A helical minibinder against an Enterobacterales antirestriction protein

The binder covered a mostly helical surface of an antirestriction protein from Enterobacterales, where aromatic and small side chains lay among charged ones. All structures and outcomes here were computed rather than measured, with each change judged from a predicted interface.

Target sequence: MNQTGHPLPADDACRELSALYVSVVPEHERQDFWRRHFGTVPPWLSPELTILSWFSRLYREYSGGYWHFYTLSNGGVFMAPDSQETYDLYCKSNGNRATLGAEAAGIAACLMTYSHLSFVTARGDMAEHYYRLRDYALRHPESRDILNLTD

Starting binder, 73 residues: MLSEEEKKKRRELYKELLKIVKKEFKKMRKEFHKLKKKVKKDEELAEEVHKAFHSLLKAEDGVRRFLREELLQ

Co-folded model of the target and the binder:
Amino acid sequence: MNQTGHPLPADDACRELSALYVSVVPEHERQDFWRRHFGTVPPWLSPELTILSWFSRLYREYSGGYWHFYTLSNGGVFMAPDSQETYDLYCKSNGNRATLGAEAAGIAACLMTYSHLSFVTARGDMAEHYYRLRDYALRHPESRDILNLTD
Amino acid sequence: MLSEEEKKKRRELYKELLKIVKKEFKKMRKEFHKLKKKVKKDEELAEEVHKAFHSLLKAEDGVRRFLREELLQ
Repeated sequence: MNQTGHPLPADDACRELSALYVSVVPEHERQDFWRRHFGTVPPWLSPELTILSWFSRLYREYSGGYWHFYTLSNGGVFMAPDSQETYDLYCKSNGNRATLGAEAAGIAACLMTYSHLSFVTARGDMAEHYYRLRDYALRHPESRDILNLTD
Repeated sequence: MLSEEEKKKRRELYKELLKIVKKEFKKMRKEFHKLKKKVKKDEELAEEVHKAFHSLLKAEDGVRRFLREELLQ
């Protein structure tokens, strides 16, 4: 691991060639998860709360629930509902709709959130989280719908 | 077919170009932050600047993927 706590391979090219895999964050690591990955932010820019706000915008019927946190082998992160539901989502800003499973719906909310956080903070680490998650989104079985919704 | 030496040269070029792309796009994101401040009182223009910034992020992702696909495969 480097000084920032992020695991790094010998070089970036080797990491780019590695298989991309996802891991569920265990319960005892959840409390510090967002601070670990996004650092200190003003309370109104909490990544977790902002993701839930974006999800509520995409899915007006949302009434809460438990979300799993995930890490990606490229250093990306996301969260998604612990659910077997499919979600009919609408992105008002681009007018696009998608019907997504829980993981894909969570990824979409996270992509919009990381883009937003990058915009409002001008921080490069926020943009990196967008790029890492988008790489997974492009490989996802529902990739076409995720990318269209978050266009 | 690429030799191991050719693959190594492409990996070095990839690292160099990726560093340049990250640096230049970082400069552009900083300029969008300044533009955001200038337009904050015009709600419609602020929204268009936000959409353009979102497009900037997608553009960088596209360039990074291009480099990976052409130089690391």

The binder's second helix ran across target F119, S115, Y130 and Y131 toward target E16, and its first helix added contacts alongside. Every substitution below was made in the binder, on the best design so far.

1. The first candidate combined Y14K and R29F in the first helix, where Y14 had rested against target A13 and E16, and R29 against target A127. It was predicted to bind far worse than the starting design. Neither new residue held a steady contact, and the binder shifted on the target. The old pair may have helped to position it, though their effects were not separated.

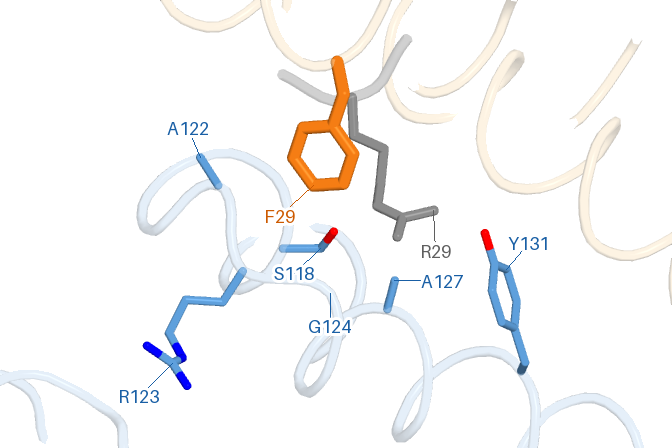
R29F, with the old side chain in gray, the new one in orange, and target residues including A122, A127 and Y131 in blue. Dashes in these pictures mark polar contacts in a single prediction; the discussion ignores those that don't recur across predictions.

2. R64N replaced a second-helix arginine that formed a salt bridge with target E128 and lay against target Y131, while L72E replaced a tail leucine touching target A13 and E16. The modelled interaction got much weaker. N64 made no lasting contact, and E72 only grazed target R15 and L17. Asparagine was probably too short, and a new negative charge near target E16 may have added to the cost.

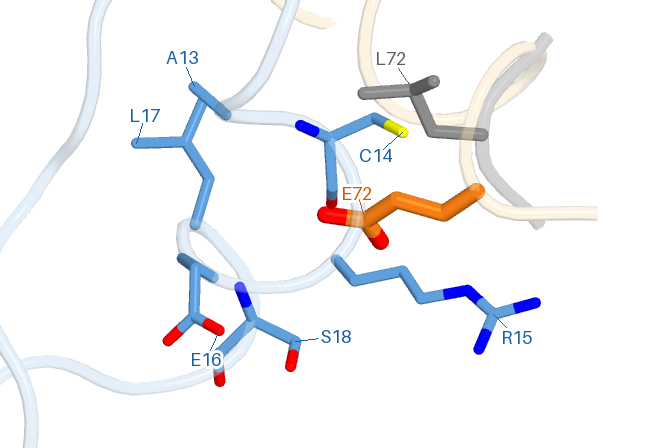
L72E beside the target stretch from A13 to S18.

3. K15R exchanged a first-helix lysine that formed a salt bridge with target D11. Predicted binding was about the same, and the starting design was kept. The arginine lost the bridge and only brushed target A13, suggesting that this charge pair contributed little.

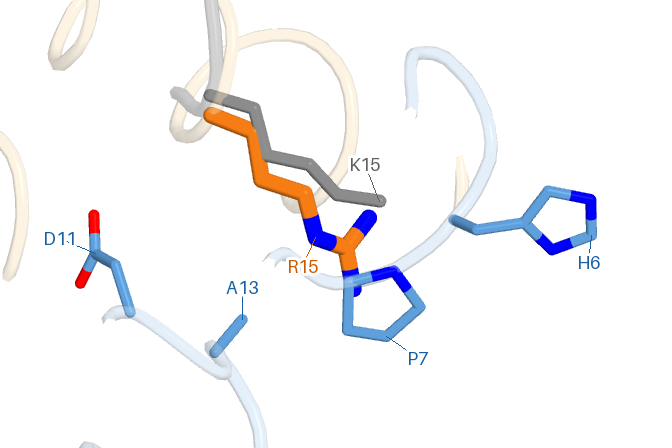
K15R with target H6, P7, D11 and A13.

4. R68G removed a side chain late in the second helix that paired with target E16 and D135, close to the like charge of target R139. The candidate was a poorer predicted binder. Glycine had no steady contact, and binder Y14 and L72 both came away from target A13. Lost packing and glycine's tendency to loosen helices were plausible causes.

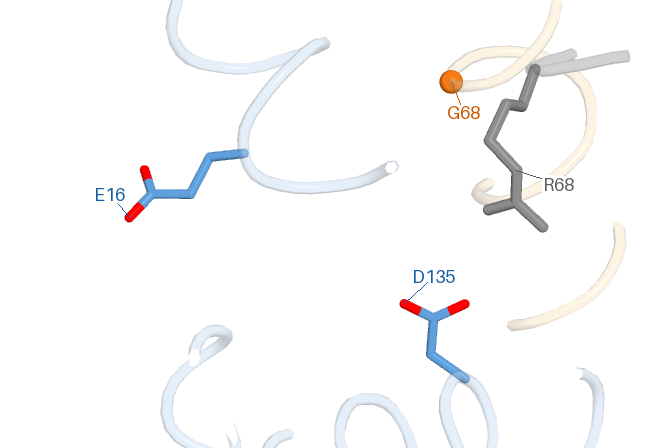
R68G with target E16 and D135.

5. F53A and H54N changed the middle of the second helix. F53 had lain against target S118 and F119, while H54 had touched target M112 and Y130 and hydrogen-bonded to target S115 and the T150 backbone. The pair came out far behind in the prediction. A53 kept only target F119, and N54 only the bond to target S115, so the smaller residues probably left the center of the interface underfilled.

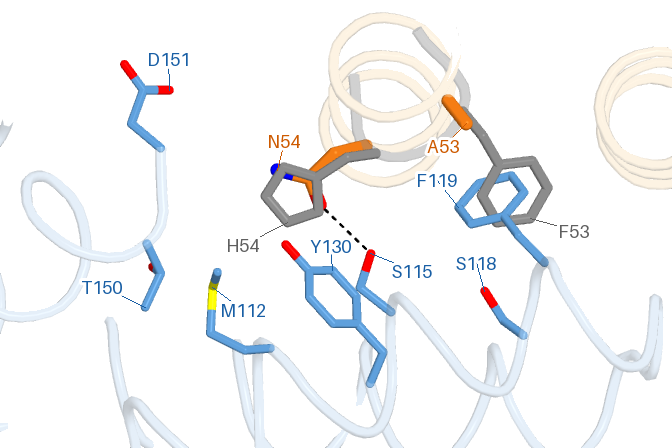
H54N and F53A among target M112, S115, F119 and Y130.

6. K36W and F53M came together. K36, in the first helix, had touched target F119 and hydrogen-bonded to the backbone of target F119 and V120, and F53 had met target S118 and F119. This candidate was predicted to bind more weakly. W36 lay against target F119 and V120 without the bonds, and M53 lost target S118. Giving up the ring at position 53 may have mattered, but neither change was tested alone.

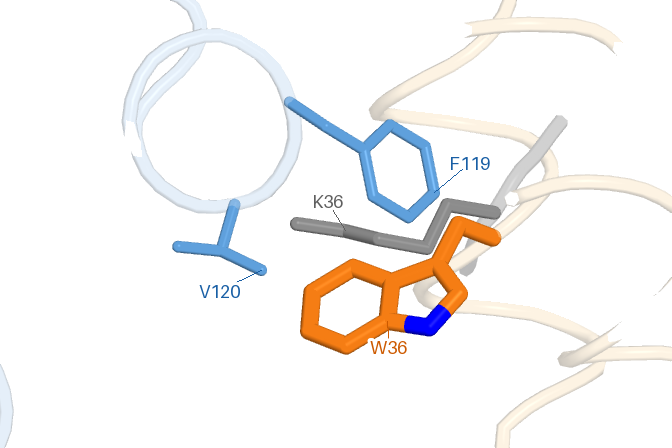
K36W beside target F119 and V120.

7. R29A shortened the arginine touching target A127, and L57I reshaped a second-helix leucine seated among target S115, Y130 and Y131. The result was a much poorer predicted binder. A29 had no stable contact, I57 reached only target Y130, and binder H54 lost its contact with that ring. Isoleucine branches nearer the backbone and may have fitted less well, although the missing arginine could also have contributed.

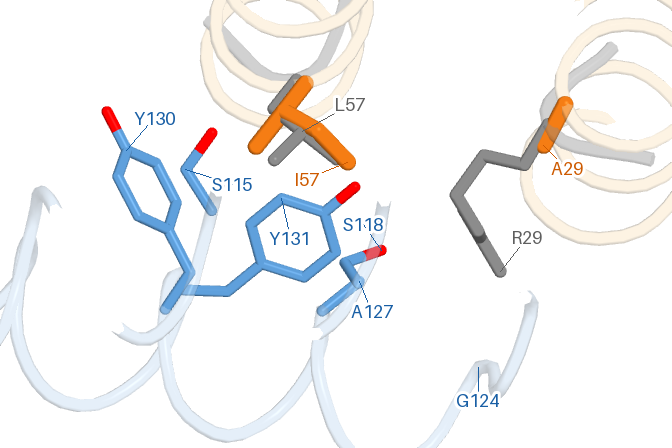
L57I and R29A with target S115, A127, Y130 and Y131.

8. H54Q alone replaced the histidine that linked target M112, S115, Y130 and T150. The modelled interaction got weaker. Glutamine merely skimmed target S115 and D151. Although it can form hydrogen bonds, it apparently could not stand in for a rigid ring that packed and bonded at once.

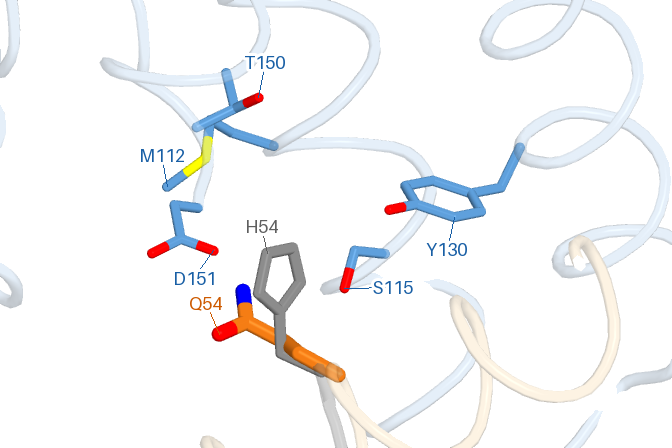
H54Q among target M112, S115, Y130, T150 and D151.

9. E47L altered a second-helix glutamate that just reached target S93, and L72D altered the tail leucine on target A13 and E16. The candidate came out behind in the prediction. Neither new residue held on to the target, and binder Y14 lost its contacts too. As with L72E, an acid near target E16 may have been unfavorable, though both were tested with a second substitution.

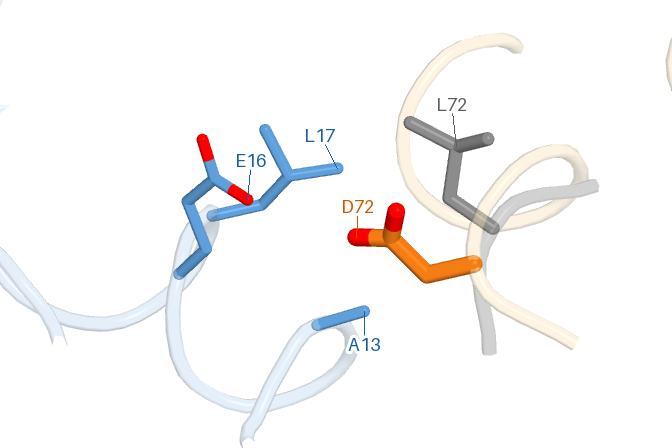
L72D with target A13, E16 and L17.

10. L57F put an aromatic ring in place of the leucine among target S115, Y130 and Y131. It was predicted to bind far more weakly. Phenylalanine kept those neighbors and added target A127, so the local contacts did not explain the result. Distant contacts from binder Y14 and K15 disappeared, hinting that the extra bulk disturbed the fit elsewhere.

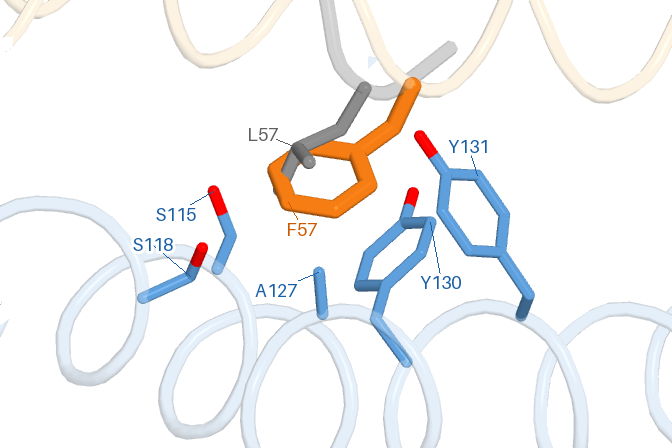
L57F among target S115, A127, Y130 and Y131.

11. R11A trimmed a first-helix arginine that only grazed target A13. The prediction was essentially unchanged, and the starting design remained the best so far. Alanine made the same faint contact, so the long charged side chain seemed dispensable.

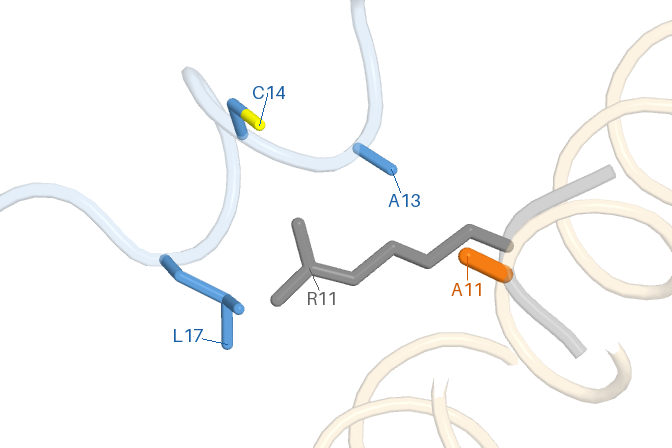
R11A near target A13, C14 and L17.

12. H50F replaced a second-helix histidine lying against target H116 and F119. The candidate was predicted to bind more tightly and became the best design so far. F50 kept both neighbors and also reached target W54, M112 and S115. A nonpolar ring probably suited this largely hydrophobic patch, enough to outweigh the backbone hydrogen bonds that binder K36 lost.

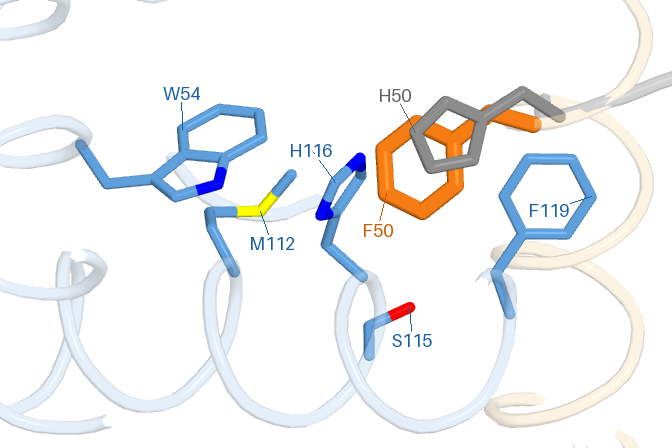
H50F among target W54, M112, S115, H116 and F119.

13. K58R and R68P were made in the second helix of the H50F design. K58 had paired with target D151, while R68 had paired with target E16 and D135 and touched target L17. This candidate was predicted to bind worse. R58 kept its salt bridge but sat near the positive target R134, and P68 made no steady contact. Charge repulsion, lost packing or distortion of the helix by proline could each have contributed.

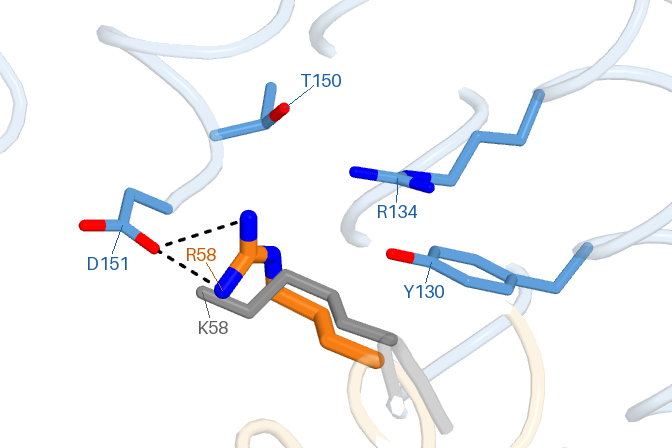
K58R with target Y130, R134, T150 and D151.

14. R68K changed the same arginine, with its contacts to target E16, L17 and D135, to another positive residue. It came out level in the prediction and was not retained. Lysine lay against target L17, near target R139, and formed neither salt bridge. Set beside glycine and proline, this suggested that a long, helix-compatible side chain mattered more than the bridges.

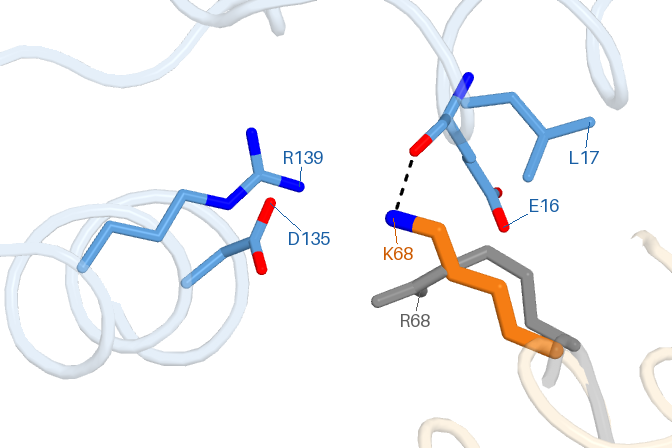
R68K with target E16, L17, D135 and R139.

15. V49A and K51Q changed the second helix, where V49 touched target F119 and K51 hydrogen-bonded to the backbone of target S93. The modelled interaction stayed about as strong, and neither was kept. A49 still met target F119, while Q51 scarcely reached target S93. The bond to that loop appeared to be of little value.

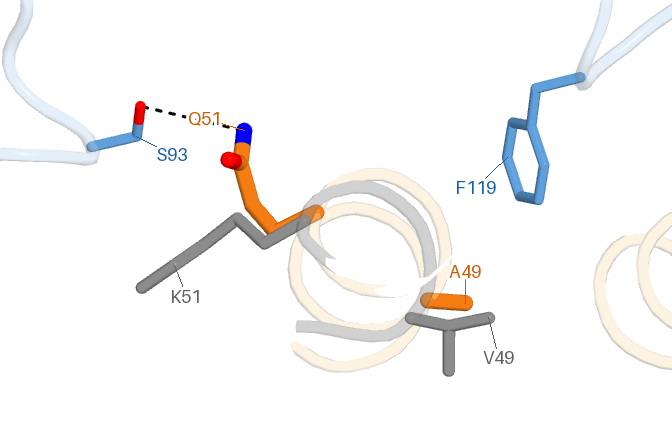
K51Q and V49A with target S93 and F119.

16. K36Y replaced the lysine now resting on target F119 and V120, and A46L enlarged a second-helix alanine that hardly reached target F119. The pair came out ahead in the prediction and was carried forward with H50F. Y36 kept both of the lysine's neighbors, and L46 settled against target F119. Fuller burial of that target ring was a likely reason, though the gain could not be assigned to either substitution.

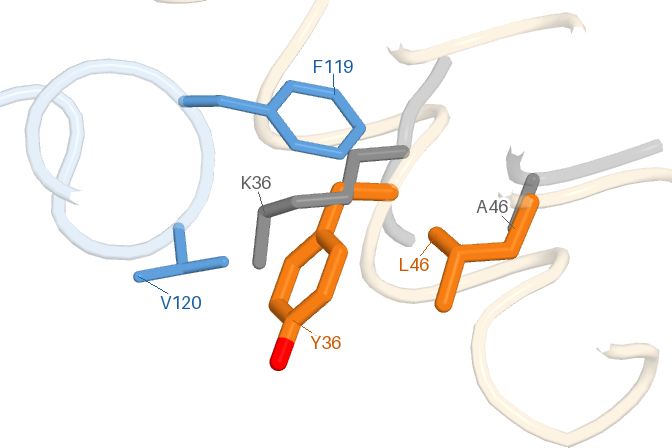
K36Y and A46L beside target F119 and V120.

17. S55Q and D61H were both in the second helix. S55 had no regular partner, whereas D61 touched target Y131 and formed a salt bridge with target R134. The candidate was a better predicted binder, and both changes were kept. Q55 only brushed target D151, but H61 lay against target Y131, R134 and D135, hydrogen-bonding to the backbone of the first and to the other two. That network offered a plausible explanation, although D61H was not tested alone.

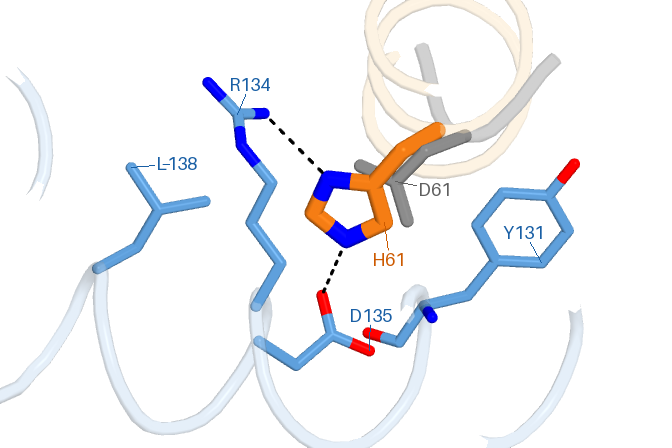
D61H among target Y131, R134, D135 and L138.

18. V49A was made alone on this updated design, again shortening the valine on target F119. Predicted binding held about steady, and valine stayed. Alanine still reached the ring, so a small side chain seemed sufficient here.

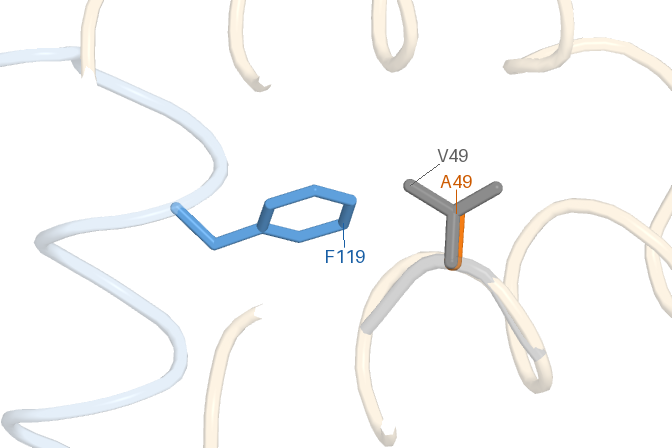
V49A beside target F119.

19. K30I changed a first-helix lysine with no steady target contact, and E60W changed a second-helix glutamate that lay against target Y131 and hydrogen-bonded to it. The modelled interaction got far weaker. Neither new residue engaged the target, the binder moved, and its Y14, R29 and H33 each lost an interaction. Tryptophan may have been too bulky for the glutamate's place, though an effect of K30I could not be excluded.

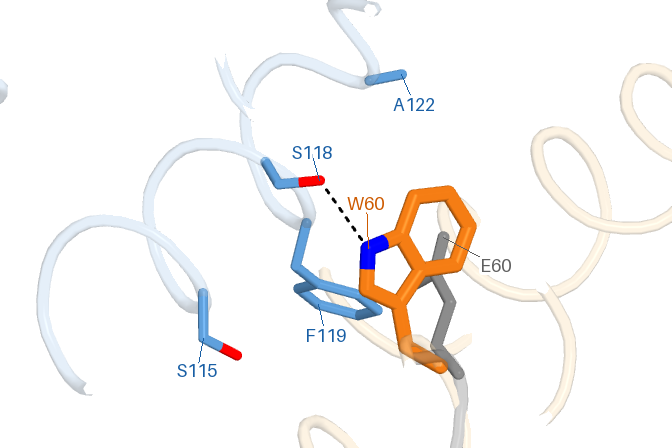
E60W, with the old binder laid onto the new pose, and target S115, S118, F119 and A122.

The best design overall was candidate 17, which carried K36Y, A46L, H50F, S55Q and D61H. It was predicted to bind far better than the starting design, and its interface was modelled with confidence.

Final binder: MLSEEEKKKRRELYKELLKIVKKEFKKMRKEFHKLYKKVKKDEELLEEVFKAFHQLLKAEHGVRRFLREELLQ

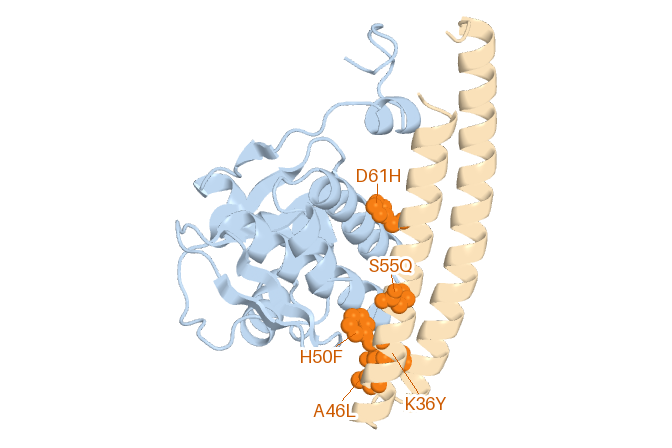
The final complex, with the target in pale blue, the binder in pale orange and the side chains that differ from the start as orange spheres.

The predictions favored an interface carried by the binder's second helix. At its center they preferred phenylalanine at 50 against target W54, M112 and H116, histidine at 54 for both packing and hydrogen bonds, and leucine at 57 against target Y130 and Y131. Around target F119 they favored aromatic and nonpolar cover from binder Y36, L46 and F53. Near target Y131 they favored polar partners, namely binder E60 and H61, with R64 reaching target E128. Support for these last two groups came only from paired substitutions. Binder position 68 accepted arginine or lysine, and positions 11, 15, 49 and 51 tolerated the changes tried.

The predictions argued against phenylalanine at binder position 57, glutamine at 54 and glycine at 68. With less certainty, since other changes came along, they also disfavored acids at 72, proline at 68, tryptophan at 60, isoleucine at 57, asparagine at 54, and the loss of binder Y14, R29, F53 or R64.